Interviewer: The target is a fasciclin domain-containing protein from Cyanophyceae: MIIRRTLTGNLLLGLAGLGLATAIGACTPTTDTSTTTGESPVTESPIAESPIAGSPTATAGANATIDQVVSSNGSFSTLNSAIQAAELESTLSGAGPYTVFAPTDAAFAALPPGTLDRLLLPENKAQLQQLLSYHVVPGSVTSAQITPGEVNTVEGAPVNITTSAGEVTVGNARVTEPDITASNGVIHAIDQVLLPPDLQVE

The starting design is a 79-residue minibinder: SSYDRQADDFLKNQLEFIERRLDYYKKEKKKTKEGKEVMKTLFKIFEKNLKKFKDFKGIDYYYRERRKEVKDAEDFFNQ

The two are predicted to dock like this:
């Protein structure tokens, strides 16, 4: 019961929670005790086990890597298959942090016919990796932290971000659902696929 | 369980993509060598993931659906 609360406790730096001590070990003045400042709450959920079964992704996002969020969300089924074909699962489940501009299935459907199929061929794996890396930016950048301008991607080439009236555009793509949280970063759903300038798809 | 739900969501997502890709080729009547190779690649990836989730209680359904889709693709591309 009670102990579960503490597991969360750490956020942790503080660590010290603590009873009150007057253990004066020191002599006093110590009192401040513990202030226990932390009366921290508990989310009690410590819980390693979240009590929320079947919840929407929001909870899973807190505990799920970007790879897991993409792989379980039906809006990203094409992106998930592309990640599997490029063998980038372990990269997207790594420590990050990353920002991923994730095209929805509708975004992939807007590509010229045959483009996705050519990228999925084994001989084009490197080009698929290049494409997917262009959607990834180092760091965890929320929509509130995005500033207009060019941003360097993991692929190396920059992508241009513009903002207007609360909407964010990345290259030619609009962000349709921002701030999908993952344990190793943040995902922004976009309505078009970002194409690196040097991409060669045979 | 959490494992079983994660496995089911993942495998369902992959299977739905495979189904839509094959339907795309059928609707466009594209029996190209590239389309056949794409489907073969997707089936291989799906099989790899079935092995990864071998302890999932619902796994037999996905083995059956994979077999059905493989046959459907073979029937389409080999005619």

Where do they meet?

Designer: The binder's first two helices cover a largely helical site. The target offers a polar stretch from S71 to Q84, a hydrophobic patch at L116, L120 and L121, and the acidic E89, D105 and D117. Every structure and outcome here is computed, and none is measured. Each variant is compared with the parent, the best design so far.

Interviewer: Would the binder substitution R20Y help or hurt the interaction?

Designer: It is predicted to hurt badly. In helix 1, R20 forms a salt bridge with target D105 and a hydrogen bond with target S77. Tyrosine lacks the positive charge, which may be why no reliable pose emerges.

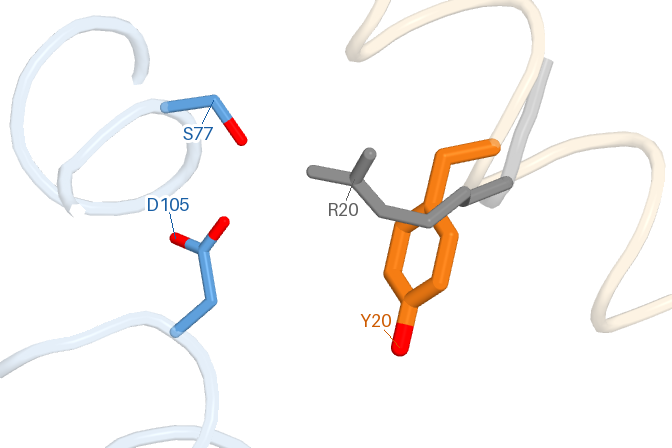
R20Y near target S77 and D105, with the old side chain gray, the new one orange and target residues blue. The close-ups each come from a single predicted structure, whose polar contacts are dashed; the discussion ignores those that don't recur across predictions.

Interviewer: Does F10Y weaken or strengthen binding?

Designer: It weakens predicted binding. F10, in helix 1, rests against target S71. Tyrosine keeps that contact and adds packing and a hydrogen bond with target Q84, so the contacts alone don't explain the loss.

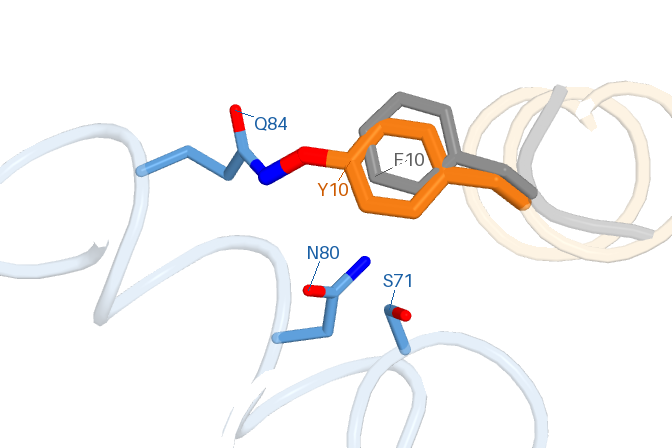
F10Y with target S71, N80 and Q84.

Interviewer: What's the likely effect of N13T?

Designer: Likely a large loss in binding. From helix 1, N13 hydrogen-bonds to the target backbone at S71 and N73 and touches target S77. The variant cannot be placed confidently, perhaps because the shorter, branched threonine cannot reach that backbone.

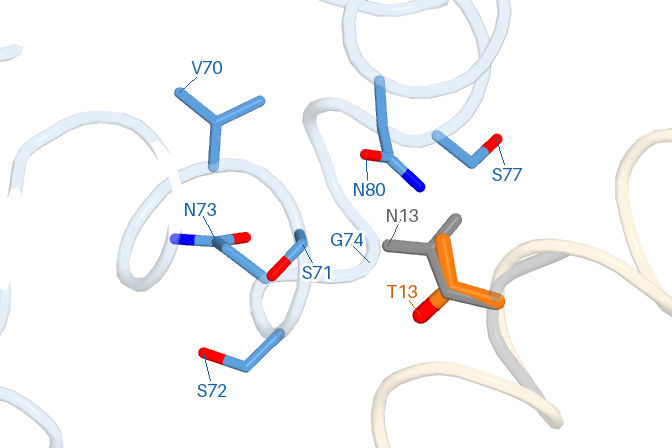
N13T laid onto the parent's pose, near target S71, N73 and S77.

Interviewer: I need a binder at least as good as the parent. Does F17H clear that bar?

Designer: No, it is predicted to fall far short. F17, in helix 1, nestles among target S77, T78, S81, L116 and L120. Histidine leaves the pose uncertain; being smaller and more polar, it probably suits those leucines poorly.

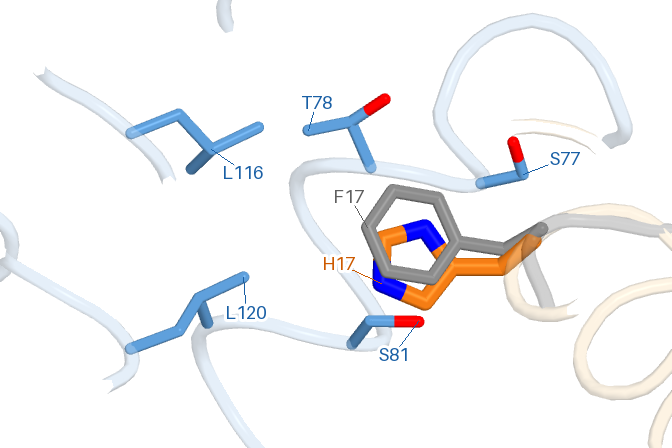
F17H laid onto the parent's pose, among target S77, T78, S81, L116 and L120.

Interviewer: Is N49Y better, worse or the same as the parent?

Designer: Far worse in the prediction, with no dependable pose. N49, in helix 2, hydrogen-bonds to target Q84. A bulky ring may not fit where the small amide makes that bond.

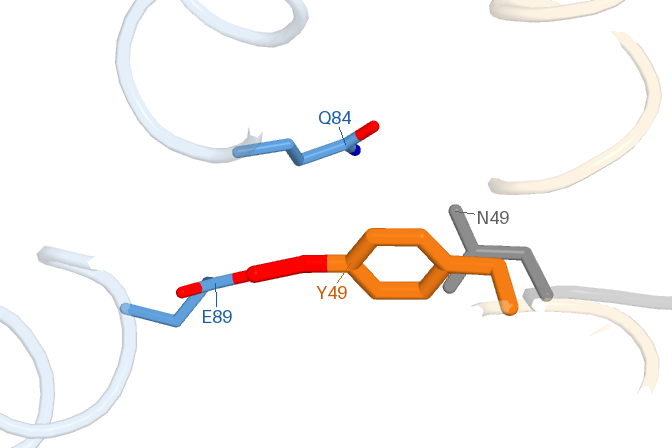
N49Y with target Q84 and E89.

Interviewer: Would Y25L help or hurt?

Designer: It is expected to hurt greatly. Y25, in helix 1, lies against target D117 and hydrogen-bonds to it. Leucine has neither the ring nor the hydroxyl, a plausible reason why the complex becomes uncertain.

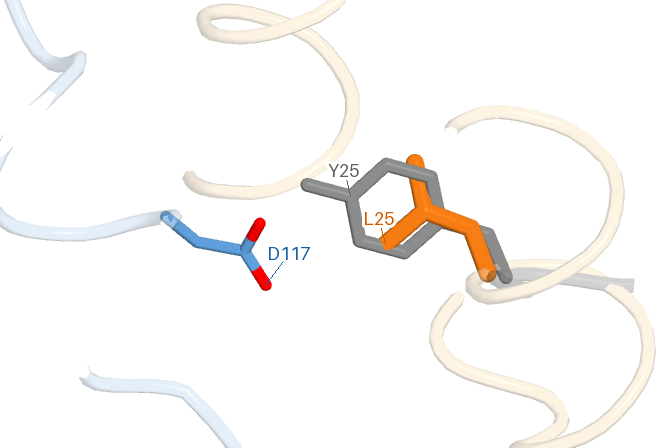
Y25L laid onto the parent's pose, beside target D117.

Interviewer: Does V38F weaken or strengthen binding?

Designer: It sharply weakens modelled binding. V38, in helix 2, tucks against target D117, L120 and L121. Phenylalanine is also hydrophobic, yet gives no convincing pose, which suggests that space is limited.

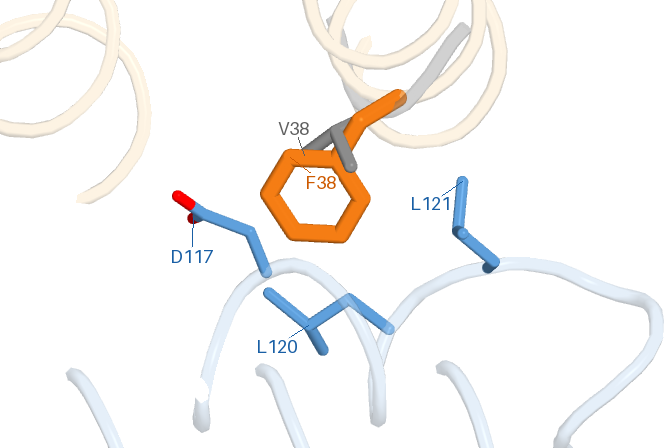
V38F laid onto the parent's pose, near target D117, L120 and L121.

Interviewer: What's the likely effect of R21F?

Designer: A heavy loss in predicted binding, with no trustworthy pose. R21, in helix 1, forms a salt bridge with target D117. An uncharged ring presumably makes a poor partner for that carboxylate.

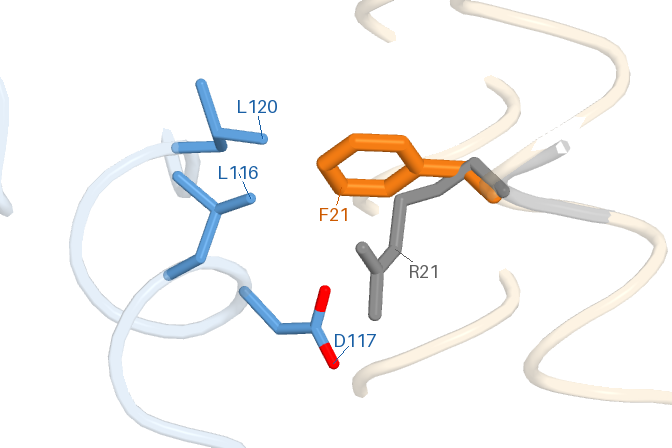
R21F laid onto the parent's pose, near target L116, D117 and L120.

Interviewer: Does Y25Q at least match the parent?

Designer: No, it is computed to fall far below, and its placement is unclear. Glutamine can form hydrogen bonds, yet like leucine it fails to replace tyrosine against target D117. The ring's shape and reach may matter as well as polarity.

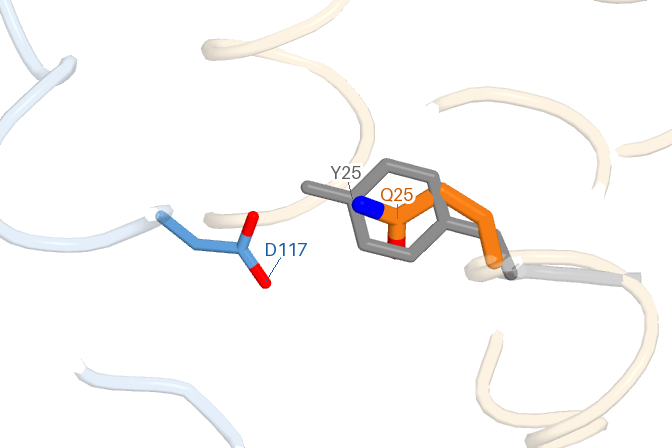
Y25Q laid onto the parent's pose, beside target D117.

Interviewer: Is R21I better, worse or the same?

Designer: Far worse, by prediction. Isoleucine also removes the salt bridge to target D117 and leaves no reliable pose. Two differently shaped hydrophobic residues fare alike, pointing to a need for arginine's charge or reach.

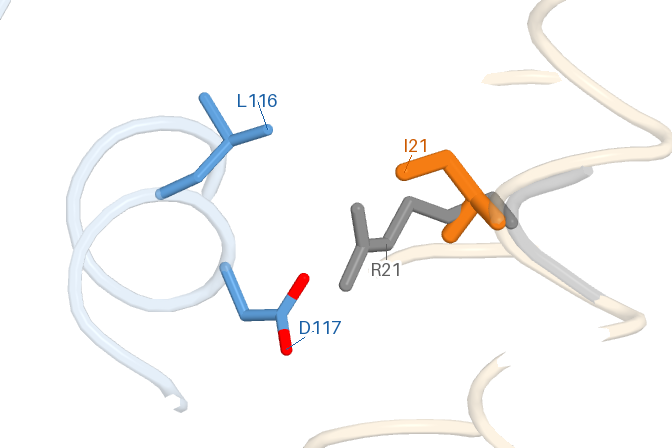
R21I laid onto the parent's pose, near target L116 and D117.

Interviewer: Would N13I help or hurt?

Designer: It is predicted to hurt severely, leaving the pose unresolved. Isoleucine's side chain cannot make asparagine's hydrogen bonds to the target backbone. Like threonine, it lacks the amide and branches near the main chain, and either feature could be responsible.

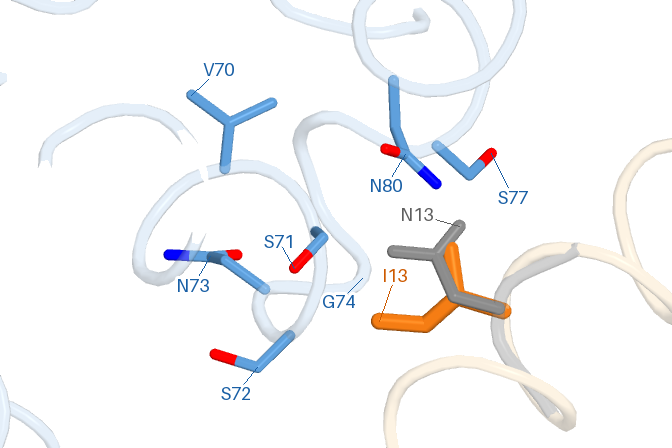
N13I laid onto the parent's pose, near target S71, N73 and S77.

Interviewer: Does R66M weaken or strengthen binding?

Designer: It greatly strengthens predicted binding, and this variant becomes the parent. At this helix 3 position, neither residue steadily touches the target, but the pose shifts. Binder Q6 now meets target S72, and binder F10 adds target S72 and S77. Binder D9 leaves target S72, while binder N13 and R20 lose their hydrogen bonds to the target's S71 backbone and S77, respectively. Methionine may act indirectly, by changing how the binder's helices pack together.

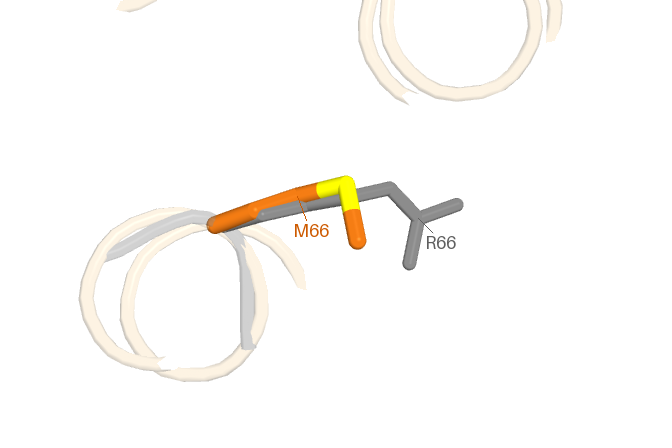
R66M with the old binder laid onto the new pose, and no target residue close enough to draw.

Interviewer: What's the likely effect of D9N?

Designer: A large drop in expected binding, with no dependable pose. In this parent, D9 in helix 1 only grazes target G74. That hardly explains why exchanging its negative charge for a neutral amide costs so much.

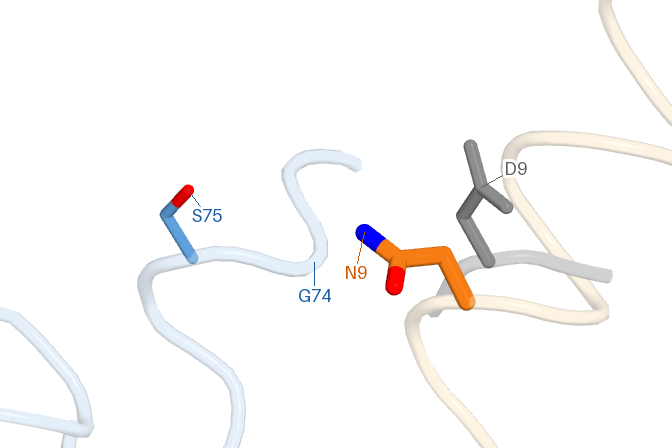
D9N with target G74 and S75.

Interviewer: Is D55G at least as good as the parent?

Designer: Yes, it is predicted to surpass it, and is carried forward alongside R66M. Neither residue at this loop position holds a target contact. The pose shifts, bringing binder F10 against target N73 and removing a hydrogen bond between binder K52 and target S71. Glycine's flexibility might let the loop settle differently.

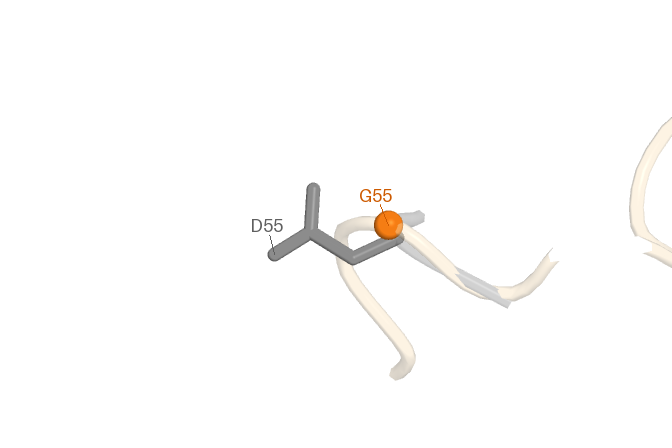
D55G with the old binder laid onto the new pose, and no target residue close enough to draw.

Interviewer: Is R5I better, worse or the same?

Designer: About the same in the prediction, so the parent keeps R5. Neither side chain steadily engages the target from this spot early in helix 1, which may explain the tolerance. The pose does move, separating binder F10 from target N73.

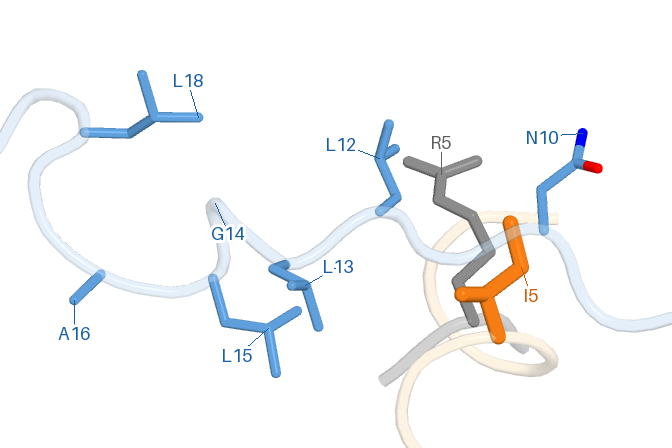
R5I with target residues including L12, L13 and L15.

Interviewer: Would I45L help or hurt?

Designer: It is predicted to hurt a great deal. Both isomers contact target Q84 and A85 from helix 2, but the pose changes. Binder R20 gains a salt bridge with target D105, and binder Y25 gains packing and a hydrogen bond with target D117. Meanwhile, binder Q6 and F10 come away from target S72, and Q6 loses its hydrogen bond to that residue's backbone. Leucine's different branching may tilt the binder away from that end of the site.

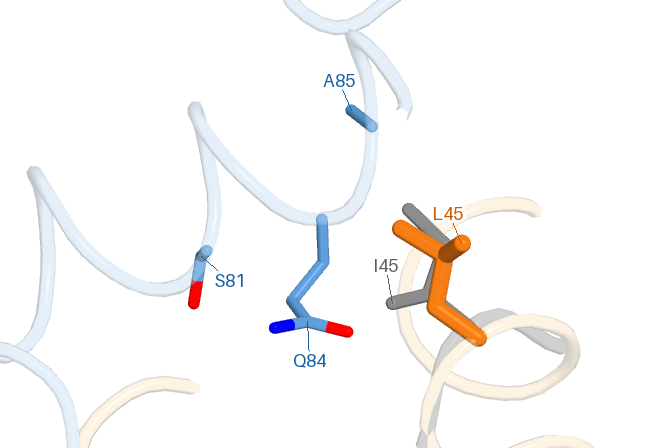
I45L with the old binder laid onto the new pose, near target S81, Q84 and A85.

Interviewer: Which design comes out best overall?

Designer: The one carrying R66M and D55G, predicted to bind far better than the start, with a confidently modelled interface: SSYDRQADDFLKNQLEFIERRLDYYKKEKKKTKEGKEVMKTLFKIFEKNLKKFKGFKGIDYYYREMRKEVKDAEDFFNQ

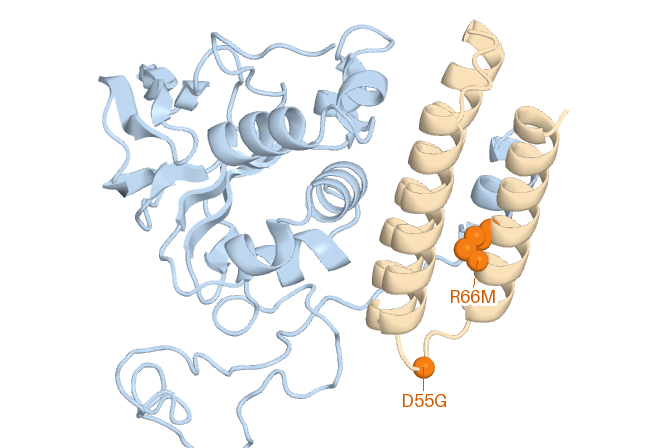
The final complex, with the target pale blue, the binder pale orange, and R66M and D55G as orange spheres.

Interviewer: What does this target want from a binder?

Designer: The predictions favor phenylalanine at binder position 10, along the target's S71 to N80 stretch, and at 17, against target T78, S81 and L116. They favor compact, branched side chains on helix 2, with V38 against target L120 and L121, and I45 against target Q84 and A85.

Around that core, binder amides supply hydrogen bonds: Q6 and N13 to the target backbone at S72 and G74, Q14 to target S77, N80 and S81, and N49 to target N80 and Q84. The binder's positive R21 and K48 pair with target D117 and E89. No variant tests Q6, Q14 or K48 directly.

The predictions argue against extra bulk at binder positions 38 and 49, branched replacements for N13, more polar rings at 10 and 17, leucine at 45, and removing the charge at 9 or 21. Binder R20 and Y25 look worth keeping, though their starting contacts are absent from the final interface. Away from the target, the predictions favor methionine at binder position 66 and glycine at 55, probably for how they position the residues that do make contact.